The binder covered a largely nonpolar patch of a bacterial 3-hydroxyacyl-[acyl-carrier-protein] dehydratase, where a helix, a strand and neighbouring loops present prolines, methionines and other hydrophobic side chains, along with some glutamates. All structures and binding effects described here were computed, not measured in a laboratory.

Target sequence: MLVQKEDIINYIPQRPPMVMIDKVIVAEDKIMRTGLHIEPTNVFVENGRFMPPGLMENIAQTAAARVGFIAKQKNEPVPLGFIGAVKDLEIIQLPEAGTDIETEIHITHEVFNATVVHGRVFQNNILMAQCEMKIFVPTNKN

Starting nanobody sequence: QVQLQESGGGLVQAGGSLRLSCAASGSLSISAYMGWYRQAPGKQREFVAISILEATSEAGSVKGRFTISRDNAKNTVYLQMNSLEPEDTAVYYCNVYQLGQDYWGQGTQVTVSA

Numbering runs sequentially along each chain, without an antibody scheme. Each step edited the parent, meaning the best design so far, and was compared with it. Target residues are labelled as such; all others are the binder's.

## Step 1: positions 55 and 97

The A55->F/Y97->R variant was predicted to be a far worse binder than the parent. A55 in CDR2 had rested against target V86 and L89, and Y97 in CDR3 against target F44 and P53. The variant had no reliable placement, so explanations are inferences: phenylalanine may have crowded a small space, and arginine brought charge to a nonpolar one.

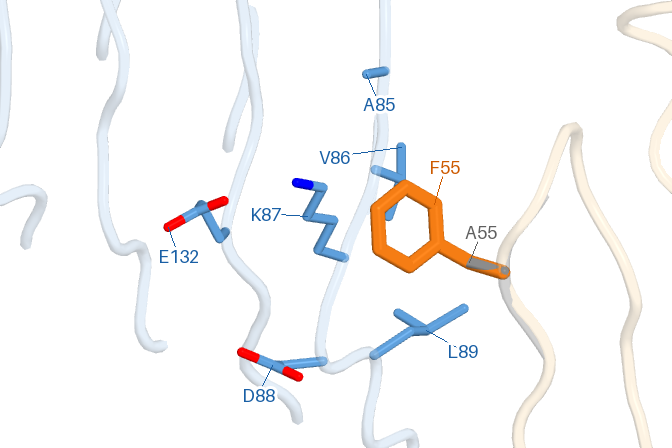
A55->F overlaid on the parent's pose near target V86 and L89, with the old side chain gray, the new one orange and target residues blue. In every panel, a dashed line is a polar contact in that particular model; the description keeps to bonds found in a majority of the models.

## Step 2: positions 29 and 97

The predicted effect of S29->L/Y97->F on binding was favorable, and this variant became the parent. Position 29 in CDR1 made no lasting contact either way. F97 kept target F44 and P53 and added target M18, suggesting that this hydrophobic spot suited a ring without a hydroxyl, though neither edit was tested alone. Elsewhere, Y33 gained a hydrogen bond to target E57 and I50 reached target P53, while W104 left target M51.

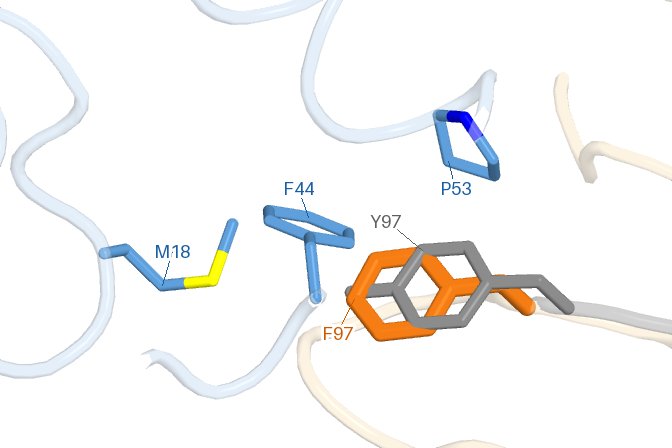
Y97->F beside target M18, F44 and P53.

## Step 3: positions 50 and 97

Swapping in I50->R/F97->I left a much weaker predicted binder. I50 in CDR2 had lain against target P52 and P53. In a changed pose, R50 instead touched target F44 and hydrogen-bonded to the backbone of target V43, while I97 held none of the ring's contacts. The new hydrogen bond apparently could not replace the lost nonpolar packing.

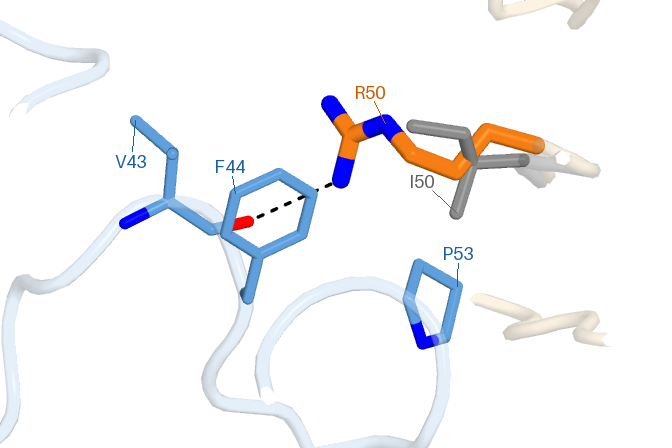
I50->R near target V43, F44 and P53, with the parent overlaid on the new pose.

## Step 4: positions 33 and 97

Y33->D/F97->D fell far below the parent in predicted binding, and no dependable pose emerged. Y33 in CDR1 had covered target P53 and M56, while F97 met target M18, F44 and P53. Short, charged aspartates probably could not cover this hydrophobic surface, and D33 may also have repelled target E57.

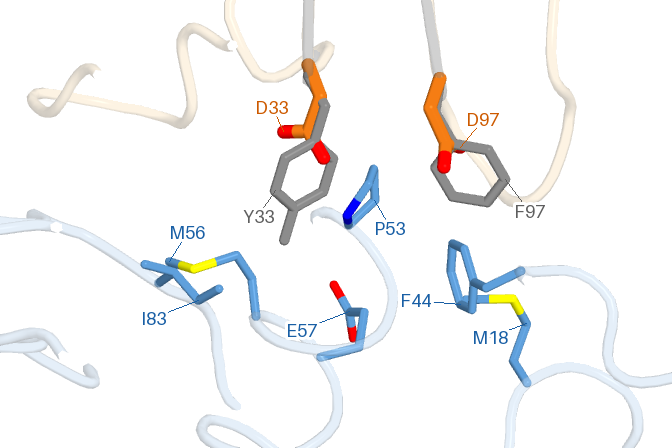
Y33->D/F97->D overlaid on the parent's pose near target M18, F44, P53, M56 and E57.

## Step 5: positions 29 and 30

The L29->P/I30->R variant was predicted to perform about on par with the parent, which was retained. Neither CDR1 position engaged the target consistently before or after, which may explain why such different side chains were tolerated.

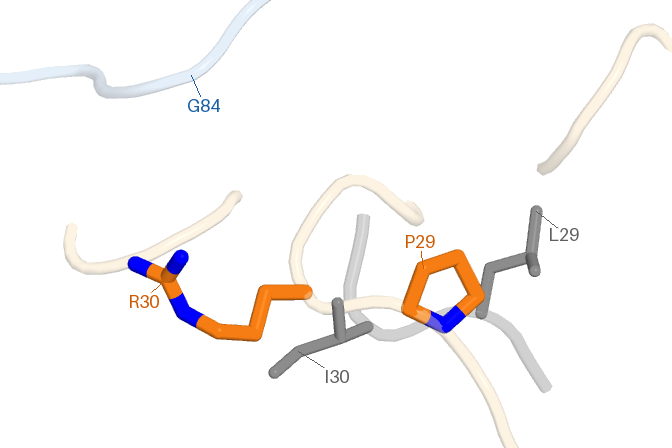
L29->P/I30->R with target G84.

## Step 6: positions 50 and 55

The I50->M/A55->Y variant was a far worse predicted binder and could not be placed with confidence. I50 had contacted target P52 and P53, and A55 target V86 and L89. As in step 1, a large ring at 55 may not have fitted, although replacing branched isoleucine with flexible methionine could also have mattered.

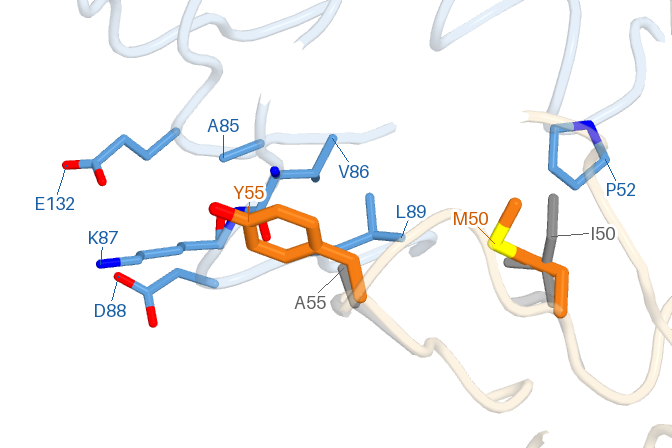
I50->M/A55->Y overlaid on the parent's pose near target P52, V86 and L89.

## Step 7: positions 33 and 53

The computed effect of Y33->K/L53->V was strongly detrimental, leaving no trustworthy pose. Lysine could in principle pair with target E57, but lacked the flat ring that had covered target P53 and M56. In CDR2, valine shortened a side chain that had reached target I83 and A85. Either loss could have been responsible.

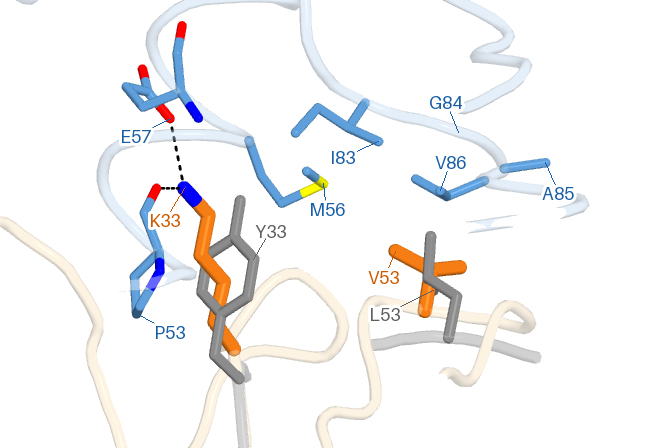
Y33->K/L53->V near target P53, M56, E57, I83 and A85.

## Step 8: positions 99 and 100

Introducing L99->G/G100->A gave a stronger predicted binder, which became the parent. In CDR3, G100 had only grazed target M18, whereas the methyl group of A100 settled against it. Position 99 had no persistent contact as leucine or glycine. Plausibly, alanine added a little packing while glycine let the loop bend into place.

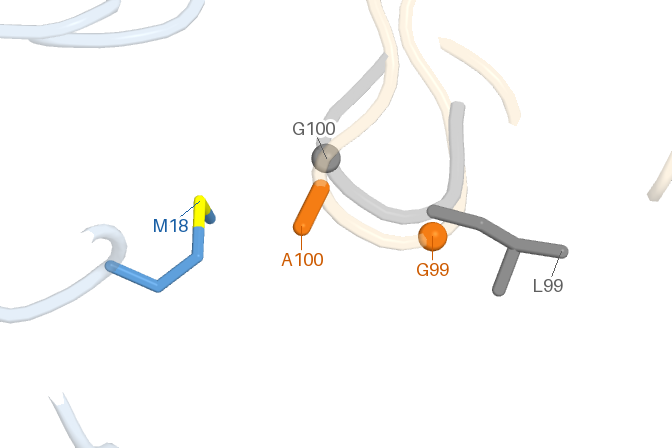
L99->G/G100->A beside target M18.

## Step 9: positions 30 and 102

I30->G/D102->S outperformed the parent in predicted binding and replaced it. Position 30 still made no regular contact. In CDR3, D102 had been unengaged, but S102 hydrogen-bonded to target E46. A neutral hydroxyl likely suited that carboxylate better than another negative charge.

Other contacts shifted too. Y33 gained target P52, I50 gained target I91, and F47 moved from target P52 to L94. The Y33 hydrogen bond to target E57 and the R45 salt bridge with target E46 were lost.

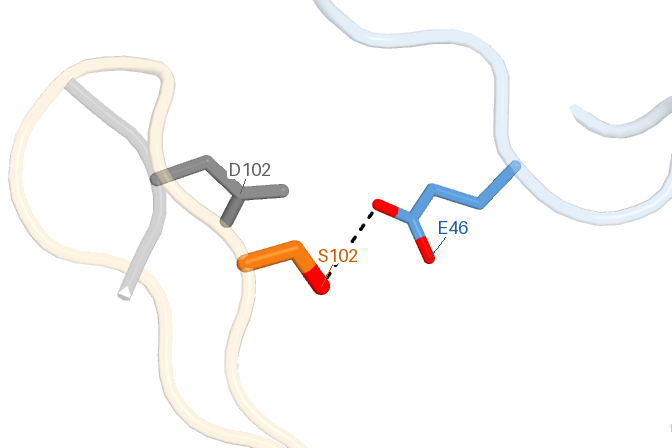
D102->S beside target E46.

## Step 10: positions 97 and 102

The F97->Y/S102->D variant was predicted to perform worse than the parent. In that parent, F97 touched target F44, E46, M51 and P53; tyrosine kept only target F44 and P53. D102 replaced the hydrogen bond to target E46 with a nearby like charge. Both reduced packing and repulsion may have contributed.

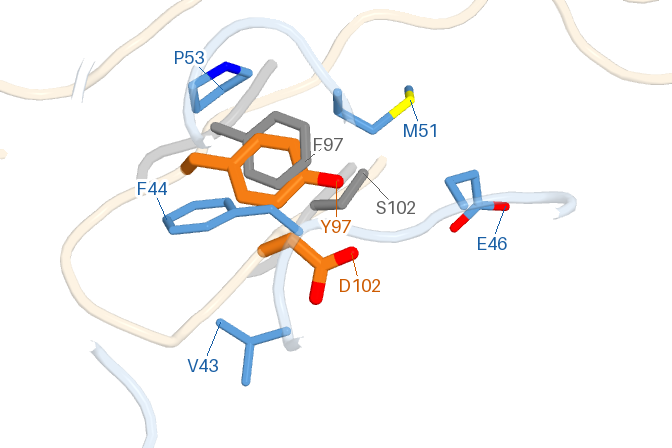
F97->Y/S102->D near target F44, E46, M51 and P53.

## Step 11: positions 99 and 100

The G99->A/A100->G variant was a worse predicted binder than the parent. By now A100 lay against target V43 and F44, and G99 brushed target F44. Moving the methyl group one position back erased these contacts, suggesting that its exact location mattered. I50 also lost target I91, and I52 lost target M56 and L89.

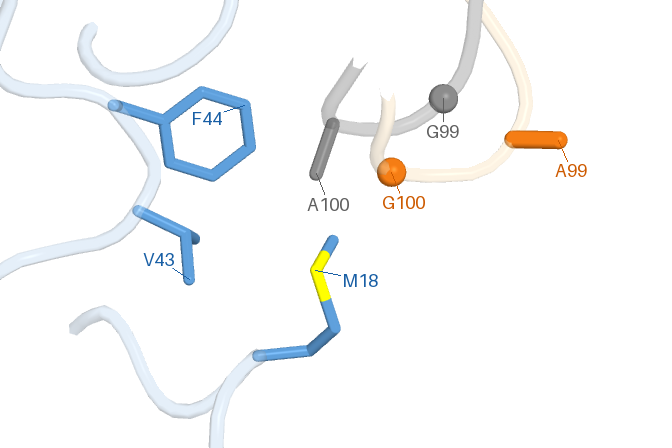
G99->A/A100->G near target M18, V43 and F44.

## Step 12: positions 58 and 102

The modelled effect of E58->D/S102->D on binding was unfavorable. Position 58 in CDR2 only skimmed target I91 with either acid, while D102 gave up the hydrogen bond to target E46. R45 regained its salt bridge with that glutamate, but the packing gained in step 9 disappeared. Together with step 10, this pointed toward serine over aspartate at 102.

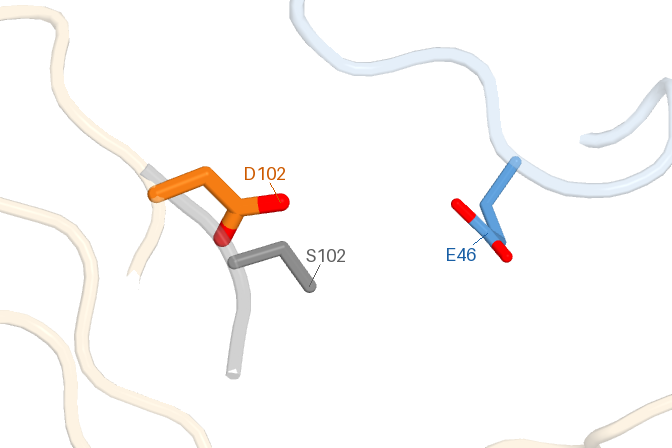
S102->D near target E46.

## Step 13: positions 53 and 99

Swapping in L53->I/G99->A weakened predicted binding. L53 had lightly touched target G84, A85 and V86, and I53 sat more firmly against target I83 and G84. However, A99 lost glycine's slight contact with target F44, and the packing gained in step 9 again vanished. Alanine at 99 had now appeared in two weaker variants, hinting that the loop needed glycine's flexibility.

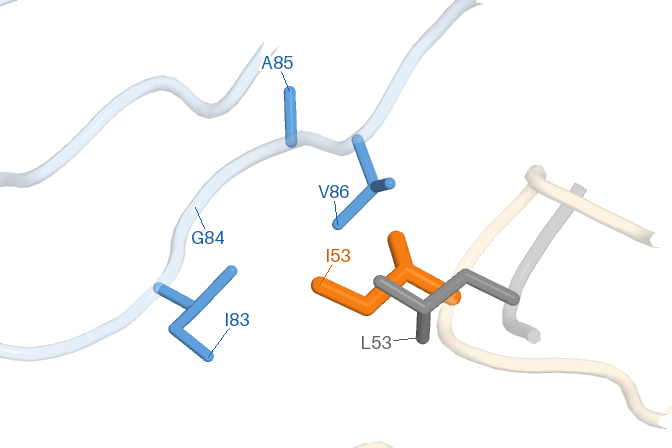
L53->I beside target I83, G84, A85 and V86.

## Step 14: positions 33 and 100

Y33->F/A100->P underperformed the parent in predicted binding. F33 preserved tyrosine's contacts with target P52, P53 and M56. P100 lost target V43 and F44, and I52 again lost target M56 and L89. Proline's constrained backbone was the likelier cause, though a role for the missing hydroxyl could not be excluded.

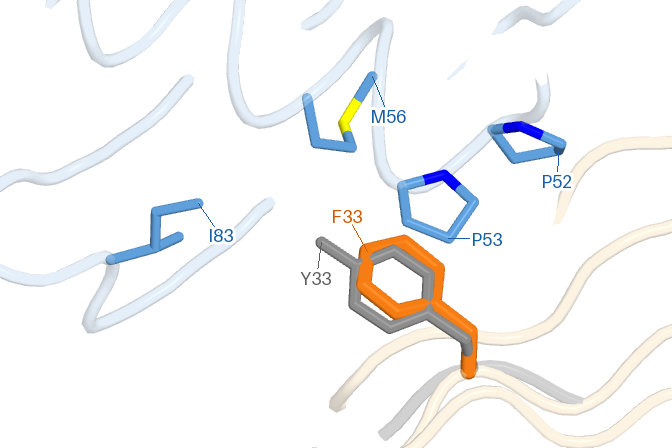
Y33->F beside target P52, P53, M56 and I83.

## Step 15: positions 57 and 59

The S57->R/A59->L variant was predicted to perform far worse than the parent. In CDR2, S57 had nestled against target L89 and E90 and hydrogen-bonded to the backbone of target I91. R57 touched target L89 and bonded to its backbone instead, without forming a salt bridge to target E90. L59 lost alanine's faint contact with target I91 and I92. The larger side chains probably disturbed a close fit along this stretch.

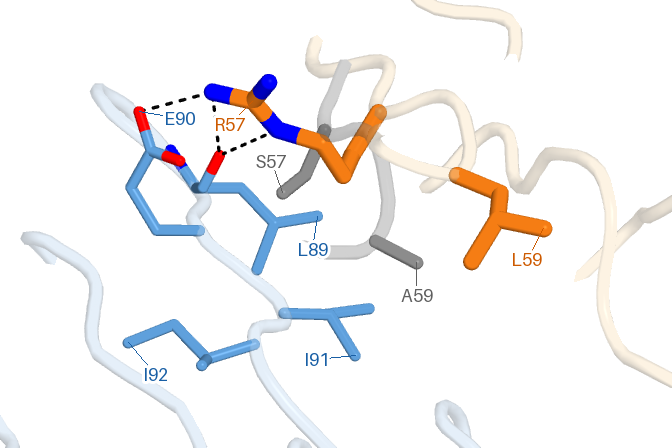
S57->R/A59->L near target L89, E90, I91 and I92.

## What the target wants from a binder

The best design came from step 9 and carried S29->L/I30->G/Y97->F/L99->G/G100->A/D102->S. It had a confidently modelled interface and was predicted to bind far better than the starting nanobody.

Final sequence: QVQLQESGGGLVQAGGSLRLSCAASGSLLGSAYMGWYRQAPGKQREFVAISILEATSEAGSVKGRFTISRDNAKNTVYLQMNSLEPEDTAVYYCNVFQGAQSYWGQGTQVTVSA

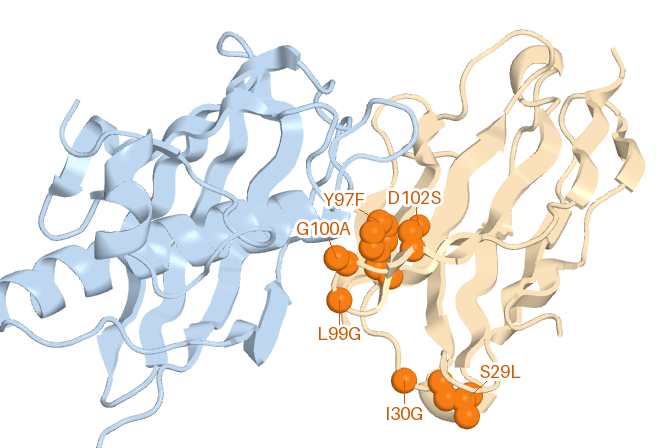
The final complex, with the target pale blue, the binder pale orange and side chains that differ from the start as orange spheres.

The predictions favored a hydrophobic centre: an aromatic ring at 33 over target P52, P53 and M56, phenylalanine at 97 against target F44, M51 and P53, and isoleucine at 50 against target P52 and I91. Around it they favored small residues, with A55 against target V86 and L89, S57 bonding to the backbone of target I91, and G99 preceding A100 beside target V43 and F44. Near target E46 they favored a neutral hydrogen-bond donor such as S102.

Unedited positions completed the interface. Y37 and W104 covered target M51, W104 also bonded to target E46, and F47 and I52 added nonpolar packing. G60 formed a backbone hydrogen bond with target I92, and K63 paired with target E90.

Because edits came in pairs, individual preferences remain inferences. Positions 29 and 30 appeared tolerant, but the predictions argued against charge at 33, 50 or 97, bulk at 55, 57 or 59, proline or glycine at 100, and aspartate at 102.